# An antibody Fv against a toxin-antitoxin translational repressor

The starting design is an antibody Fv that sits on its target mainly through the light chain. The target is the cytotoxic translational repressor of a toxin-antitoxin stability system, or possibly one domain of it.

Target: MNEVVYTRKAAKQLRRIQPVDSKAIRNECNKLTGMPNCSNVKALTNHEYQYRLRVGNFRVFFNFDGAICIVTIEEVKKRDERTY

Starting design: VH: QVQLQQSGDDLVKPGASVKLSCKASGYTFTDYYMDWIKQRPGQGLEWIGRIYPGSGKTYYNEIFKGKATLTVDISSSTAYIQLSSLSSEDSAVYFCARNGDTTNFFAYWGQGTSVTVSS VL: DIQMTQSPASLSASVGETVTITCRTSGDTFFLLAWYQQKQGKSPQLLVYNADILADGVPSRFSGSGSVTQYTLKISSLQPEDFGNYYCQHNYYFKSTFGGGTKVEIK

Structure prediction before any mutation:
């Protein structure tokens, strides 16, 4: 199982989000201990981050290092209707 | 049902070693970390270390390096802690604990094993 | 390493009161903090994880809050079965640390 950690940037973003949404996002992030075998995850191309997790109107961008068994939550952004 | 069954209490002499066991059932033993926690009488919880049965990888609290050795037997789904060079400071209850399904918190605990080091 | 300071060390309260227990850390825990209840002679039981998520089966009078370096466990409308010891816990990069504990006594 992988350890799920947050960058300072991602943690700041989560602190600005309404508490109910932040809790839902963090609860779904806990499931990323199961990477690479996770639902609601999309591998990204031409992007600074490897993966995206969908949580309602939010997108969680993260990197997965299977060699050291770490998932790093890099950013949490609200869905842009034009994007997804 | 996840269950962690720990070995019976021990009374041991100073300078000896003891090996405590924690038998897991109700889940795939190799998929989850197993942690060990010490609690001296009337005192708080101290994290000793953890082992991943799937790889044998261990992580220790620095103060328990040289005191505690964590091992597993995959065939019996059993985790072990060996405590060496026992002294009165080692008299405590020792718990095994497994994380929850998705995080590094301890959702499942063994019942604890009391070790008493007699003078 | 992250140091954890739990306060108060003990408190006494009456049934029906609201009590608050605080856990302070020497560095940012990034929401990776849990709370446990331990009754005399028993194993600890998980109450709250990831700062504010209530574990399954735990009464809603328990709640967690806080971020960065200060976290709070609140027990609203204290019940007789709530007496015991409470511990905070932080996990970071495969290591774990417990707070010193808070003893809650019912008047």
């Amino acid at each position: 199982m992988n350890e799920v950690v947050y960058t300072r940037k991602a943690a700041k973003q989560l602190r600005r989000i309404q508490p109910v949404d932040s809790k839902a996002i963090r609860n779904e992030c806990n499931k990323l201990t199961g990477m690479p075998n996770c639902s609601n995850v999309k591998a990204l191309t031409n992007h600074e981050y490897q993966y995206r997790l969908r949580v309602g109107n939010f997108r969680v961008f993260f990197n997965f290092d299977g060699a050291i068994c770490i998932v790093t939550i890099e950013e949490v952004k609200k869905r842009d209707e034009r994007t997804y | 049902q996840v269950q962690l069954q720990q070995s019976g209490d021990d009374l041991v002499k100073p300078g000896a070693s003891v090996k405590l066991s924690c038998k897991a059932s109700g889940y795939t033993f190799t998929d989850y970390y197993m942690d060990w926690i010490k609690q001296r009488p009337g005192q708080g919880l101290e994290w000793i270390g953890r082992i991943y049965p799937g790889s044998g990888k261990t992580y220790y609290n620095e103060i328990f390096k040289g005191k505690a050795t964590l091992t597993v037997d995959i065939s019996s789904s059993t985790a072990y802690i060996q405590l060496s060079s026992l002294s009165s400071e080692d008299s405590a209850v020792y718990f095994c604990a497994r994380n929850g399904d998705t995080t590094n918190f301890f959702a499942y605990w063994g019942q604890g094993t009391s070790v008493t080091v007699s003078s | 390493d992250i140091q954890m300071t739990q306060s108060p060390a003990s408190l006494s309260a009456s049934v029906g009161e609201t009590v608050t227990i605080t856990c302070r850390t020497s560095g940012d825990t990034f929401f990776l903090l849990a709370w446990y209840q331990q009754k005399q002679g028993k194993s600890p039981q998980l109450l709250v994880y990831n700062a504010d998520i209530l574990a399954d089966g735990v009464p809603s009078r328990f709640s967690g809050s806080g971020s960065v370096t200060q976290y709070t466990l609140k027990i609203s409308s204290l019940q007789p079965e709530d007496f015991g010891n409470y511990y905070c816990q932080h996990n970071y990069y495969f290591k774990s640390t417990f707070g010193g504990g808070t003893k809650v006594e019912i008047k």

Numbering runs sequentially along each chain. H: and L: mark the antibody's heavy and light chains, and residues without a prefix belong to the target. All structures and binding effects here are model predictions, so experiments could tell a different story.

The light-chain loops CDR-L1 and CDR-L2 cover a helical face rich in positive charge, including Arg15, Lys23 and Arg26. CDR-L3 lies against strand residues Glu3, Val5 and Ile70, while the heavy chain touches Met1 and Asn30. Each trial mutates the current lead, the best design so far, and is compared with it.

## CDR-L2 and the helical face

The first trial is L:p.Asp52Pro. The aspartate forms a salt bridge with Arg26, rests against Lys23 and makes a backbone hydrogen bond to it. Predicted binding is far weaker, and the starting design stays ahead. No reliable pose emerges for the variant. Proline has no charge, lacks a backbone NH and restricts the loop's shape, any of which could undo this attachment.

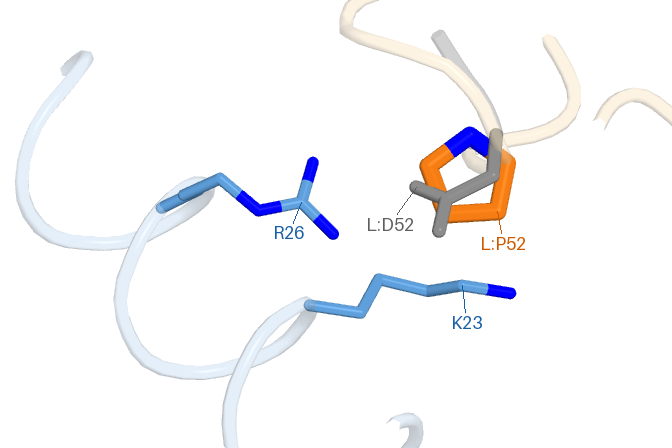
L:p.Asp52Pro overlaid on the earlier design's pose near Lys23 and Arg26, with the old side chain gray, the new one orange and target residues blue. The close-ups each come from a single predicted structure, whose polar contacts are dashed; a bond that most other predictions lack is treated as absent in the text.

## The heavy-chain edge

Next comes H:p.Tyr32Phe + H:p.Thr102Asn, where the tyrosine lies against Met1 and the threonine against Asn30. Predicted affinity rises, and the pair becomes part of the current lead. H:Phe32 keeps the Met1 contact, while H:Asn102 only grazes Asn30 and Lys31. Elsewhere, H:Asn104 now meets Glu3 and L:Leu32 meets Tyr6. The benefit may come from a small resettling of the interface, but neither mutation can be credited alone.

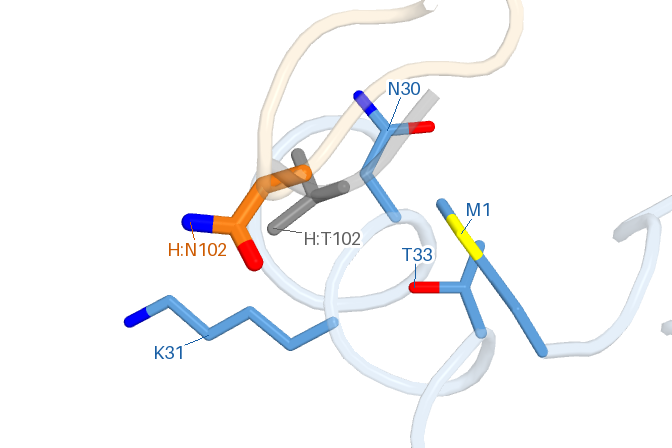
H:p.Thr102Asn with Met1, Asn30, Lys31 and Thr33.

## CDR-L3 and CDR-L1 along the strands

L:p.Phe94His changes a ring that sits against Glu3, Cys69 and Ile70, at a position with a backbone hydrogen bond to Glu3. The design ranks far better and takes over as the current lead. Histidine keeps the backbone bond and the Ile70 contact, and adds hydrogen bonds to Glu3 and the backbone of Ile68. H:Asp101 also gains a backbone hydrogen bond to Thr33. The likely lesson is that this site suits a ring that can both pack and satisfy nearby polar groups, which phenylalanine cannot do.

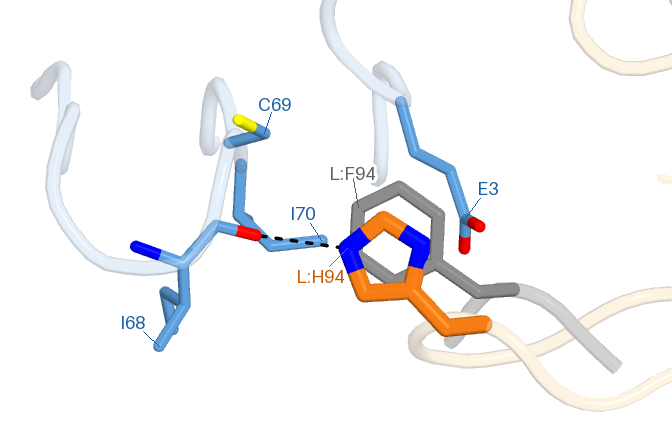
L:p.Phe94His among Glu3, Ile68, Cys69 and Ile70.

In L:p.Leu32Asn + L:p.Tyr92Ile, the leucine being replaced presses on Val5 and Tyr6, and the tyrosine just brushes Glu3. Predicted affinity falls steeply, so both are dropped. L:Ile92 reaches Val5, but L:Asn32 only skims Val4 and Val5. Glu3 loses its side-chain hydrogen bond from L:His94 and a salt bridge that H:Arg50 makes in the lead. New contacts with Met1 and the Cys69 backbone apparently fail to compensate. Poorer nonpolar packing and a disturbed Glu3 site are plausible causes, though the two mutations cannot be separated.

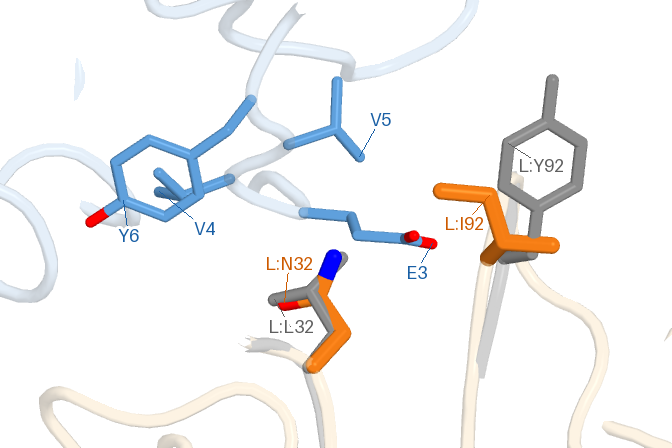
L:p.Leu32Asn + L:p.Tyr92Ile beside Glu3, Val4, Val5 and Tyr6.

L:p.Leu32Ile swaps that same leucine, the one on Val5 and Tyr6, for its isomer. The variant ranks worse and is set aside. Isoleucine holds Tyr6 but loses Val5, and the same links from H:Arg50 and L:His94 to Glu3 disappear. Being hydrophobic is evidently not enough. Leucine's shape, branching farther from the backbone, may help seat the strand that carries Glu3.

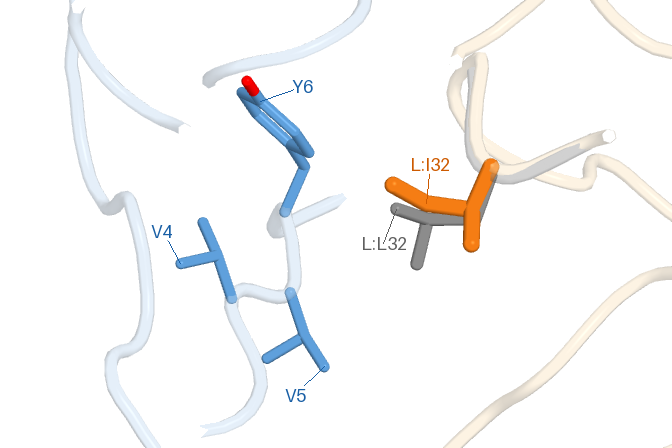
L:p.Leu32Ile next to Val4, Val5 and Tyr6.

L:p.Tyr93Arg replaces a residue that lies over Val5 and Ile70 and makes a backbone hydrogen bond to Glu3. Predicted binding is about the same, and the lead keeps its tyrosine. Arginine preserves the backbone bond and the Ile70 contact, though not the one with Val5. Its long stem may stand in for the ring, and its charge yields no salt bridge with Glu3.

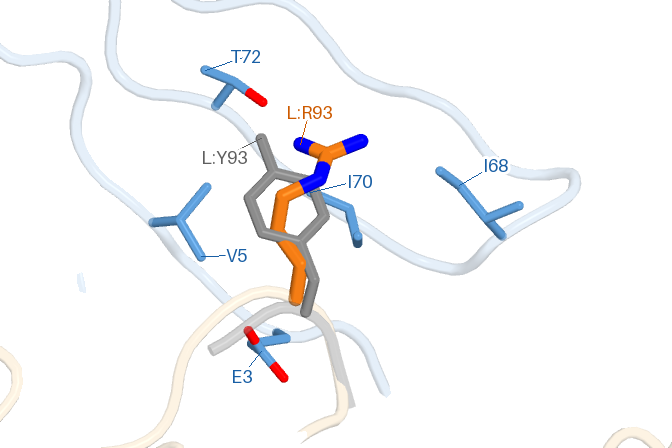
L:p.Tyr93Arg with Glu3, Val5, Ile68, Ile70 and Thr72.

## Between Arg15 and the strands

L:p.Asp28Tyr puts an aromatic ring in place of the aspartate that forms a salt bridge with Arg15. The design ranks far worse and is discarded. It has no dependable pose to inspect, but the lost charge pairing is a likely cause, and added bulk may contribute.

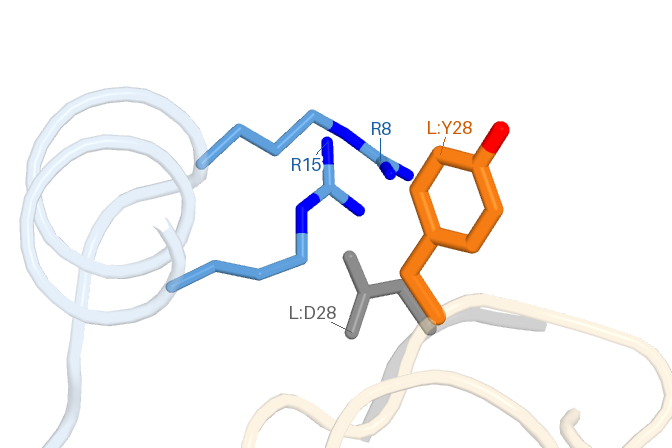
L:p.Asp28Tyr near Arg8 and Arg15.

Back in CDR-L3, L:p.Tyr93Leu offers an aliphatic alternative to the ring on Val5 and Ile70. Predicted affinity holds steady, leaving the lead unchanged. Leucine touches both residues and keeps the backbone bond to Glu3, so aromatic character seems unnecessary here.

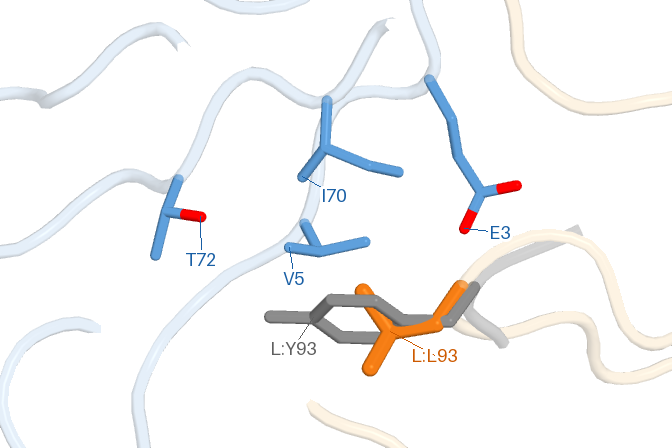
L:p.Tyr93Leu with Glu3, Val5, Ile70 and Thr72.

L:p.Tyr93Phe removes only the hydroxyl from that tyrosine on Val5 and Ile70. It ranks level with the current lead and is not adopted. The packing and backbone bond persist, suggesting that the hydroxyl adds little.

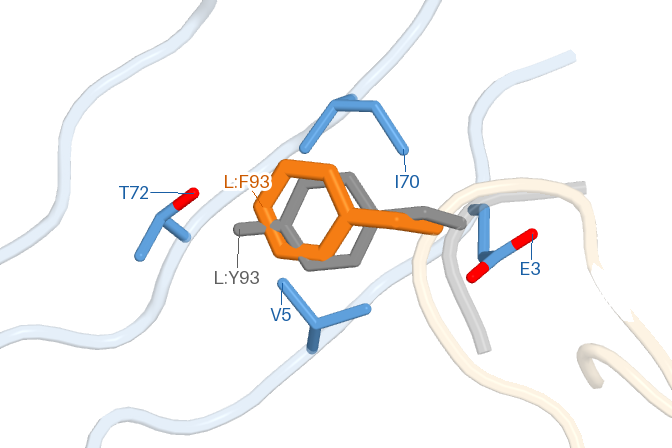
L:p.Tyr93Phe beside Glu3, Val5, Ile70 and Thr72.

L:p.Asp28Asn + L:p.Tyr93Asp alters both Arg15's salt-bridge partner and the residue covering Val5 and Ile70. Predicted binding is much weaker, and neither mutation is kept. The complex cannot be placed with confidence. Asparagine removes the charge facing Arg15, while the new aspartate brings a short acid to a nonpolar patch near the negative Glu3. Either or both could be responsible.

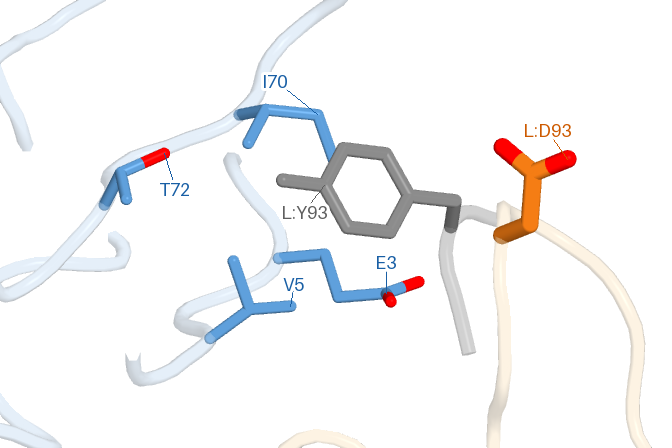
L:p.Tyr93Asp overlaid on the earlier design's pose, with Glu3, Val5, Ile70 and Thr72.

## CDR-H3 at Thr33

H:p.Asp101Glu lengthens an acidic residue whose contact is a backbone hydrogen bond to Thr33. There is no real change in predicted affinity, so aspartate stays. Glutamate makes the same bond, as one might expect when an interaction runs through the main chain.

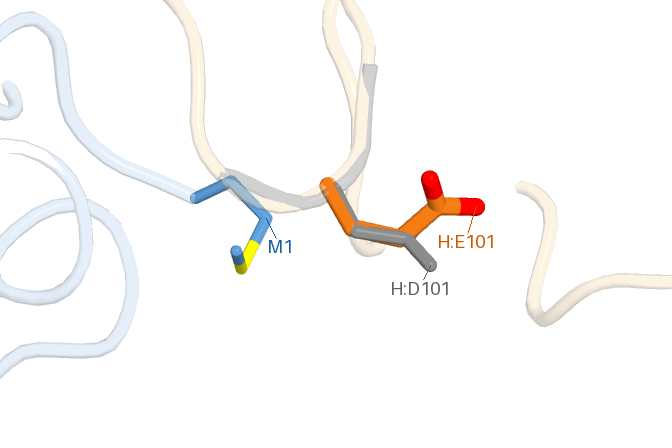
H:p.Asp101Glu, shown with Met1.

## CDR-L1 by Arg8 and Arg15

L:p.Phe30Lys replaces a ring that, in the current lead, rests on Thr7, Arg8 and Ala11. Predicted affinity falls sharply and the mutation is rejected. With no trustworthy pose, the reason has to be inferred: lysine gives up a broad nonpolar surface and brings positive charge close to Arg8 and Arg15.

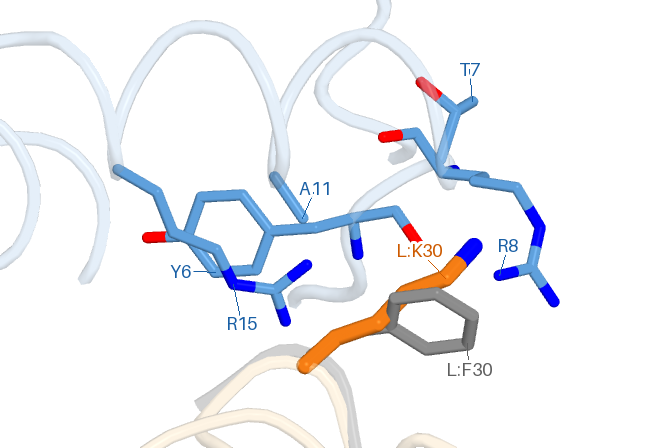
L:p.Phe30Lys overlaid on the earlier design's pose, with Tyr6, Thr7, Arg8, Ala11 and Arg15.

L:p.Asp28Gln exchanges the aspartate paired with Arg15 for a neutral amide. This variant ranks far worse, and the lead stands. Again there is no convincing pose. Tyrosine, glutamine and, in a double mutation, asparagine all remove the negative charge and all fare badly. That points to the salt bridge, since the ability to hydrogen-bond does not appear to be enough.

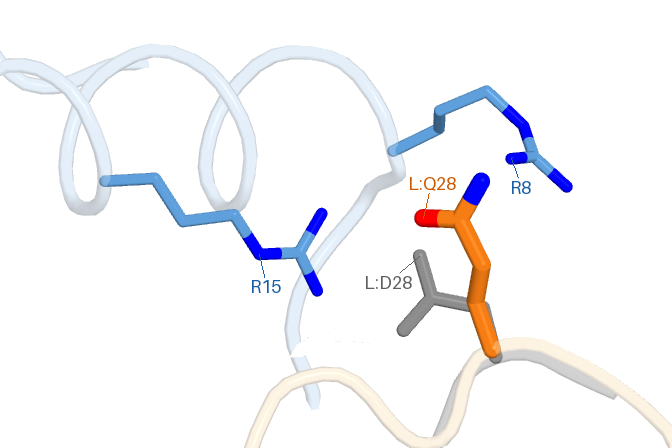
L:p.Asp28Gln overlaid on the earlier design's pose near Arg8 and Arg15.

## CDR-L2 around Lys23 and Asn27

L:p.Ile53Leu reshapes the side chain lying against Lys23 and Asn27. Predicted binding is essentially unchanged, and isoleucine remains. Leucine reaches both residues, so this spot seems less particular about branching than L:Leu32 is.

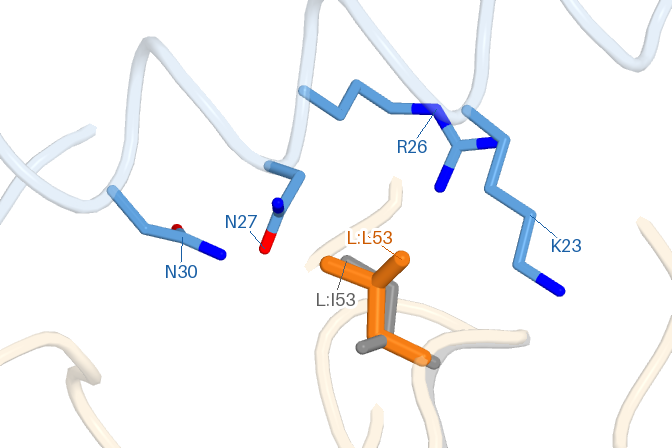
L:p.Ile53Leu with Lys23, Arg26, Asn27 and Asn30.

L:p.Ala51Val enlarges a residue that has no consistent contact with the target. Predicted binding is stronger, making this the current lead. Valine makes no lasting target contact either. Elsewhere, H:Tyr52 gains a contact with Cys69, and L:Asn50 loses its hydrogen bond to Asn30. These changes do not clearly explain the gain, though valine might act indirectly by supporting the loop.

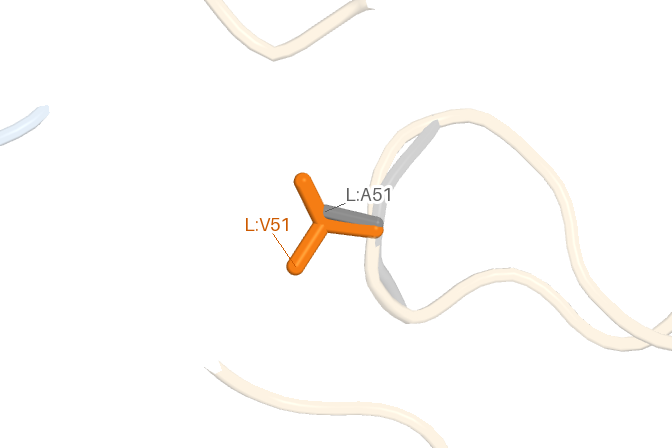
L:p.Ala51Val, with no target residue close enough to be drawn.

L:p.Ile53Ser puts a small polar residue where isoleucine leans on Lys23 and Asn27. Predicted affinity falls, so the lead keeps isoleucine. Serine hydrogen-bonds to Asn27 and L:Asn50 regains its bond to Asn30, but the packing against Lys23 and Asn27 is gone. Since leucine is tolerated, nonpolar bulk seems to be worth more here than those hydrogen bonds.

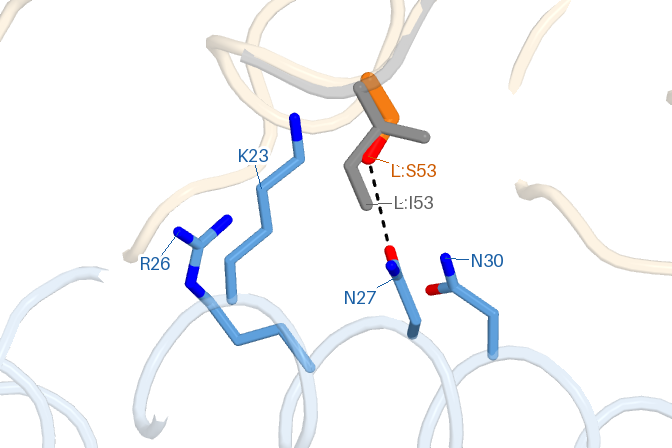
L:p.Ile53Ser beside Lys23, Arg26, Asn27 and Asn30.

## What this target wants

The best design overall carries H:p.Tyr32Phe + H:p.Thr102Asn + L:p.Phe94His + L:p.Ala51Val. It ranks far better than the starting design, and its interface is predicted with confidence.

Final design: VH: QVQLQQSGDDLVKPGASVKLSCKASGYTFTDFYMDWIKQRPGQGLEWIGRIYPGSGKTYYNEIFKGKATLTVDISSSTAYIQLSSLSSEDSAVYFCARNGDNTNFFAYWGQGTSVTVSS VL: DIQMTQSPASLSASVGETVTITCRTSGDTFFLLAWYQQKQGKSPQLLVYNVDILADGVPSRFSGSGSVTQYTLKISSLQPEDFGNYYCQHNYYHKSTFGGGTKVEIK

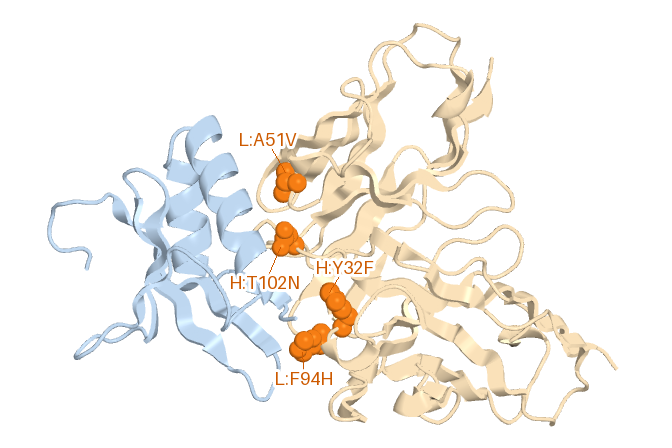
The whole final complex, with the target pale blue, the binder pale orange and side chains that differ from the start as orange spheres.

On the helical face, the predictions favor acids opposite the arginines, with L:Asp28 at Arg15 and L:Asp52 at Arg26. Nonpolar side chains fill in around them: L:Phe30 by Arg8 and Ala11, and isoleucine or leucine at L:53 against Lys23 and Asn27. L:Phe31 also spans Ala11, Leu14, Arg15 and Arg26, though no trial changes it. Just off the interface, valine is preferred to alanine at L:51.

Along the strands, they favor L:Leu32 on Val5 and Tyr6, and the polar ring of L:His94 by Glu3, Ile68 and Ile70, with H:Arg50 answering Glu3's charge. H:Phe32 and H:Asn102 are supported only as a pair. Positions that bond through the backbone leave more freedom: L:93 accepts tyrosine, phenylalanine, leucine or arginine, and H:101 takes either acid.

The modelled results argue against neutralizing L:Asp28, putting proline at L:52 or lysine at L:30, and shrinking L:53 to serine. They also warn against changes at L:32 that loosen the hold on Val5 and Glu3.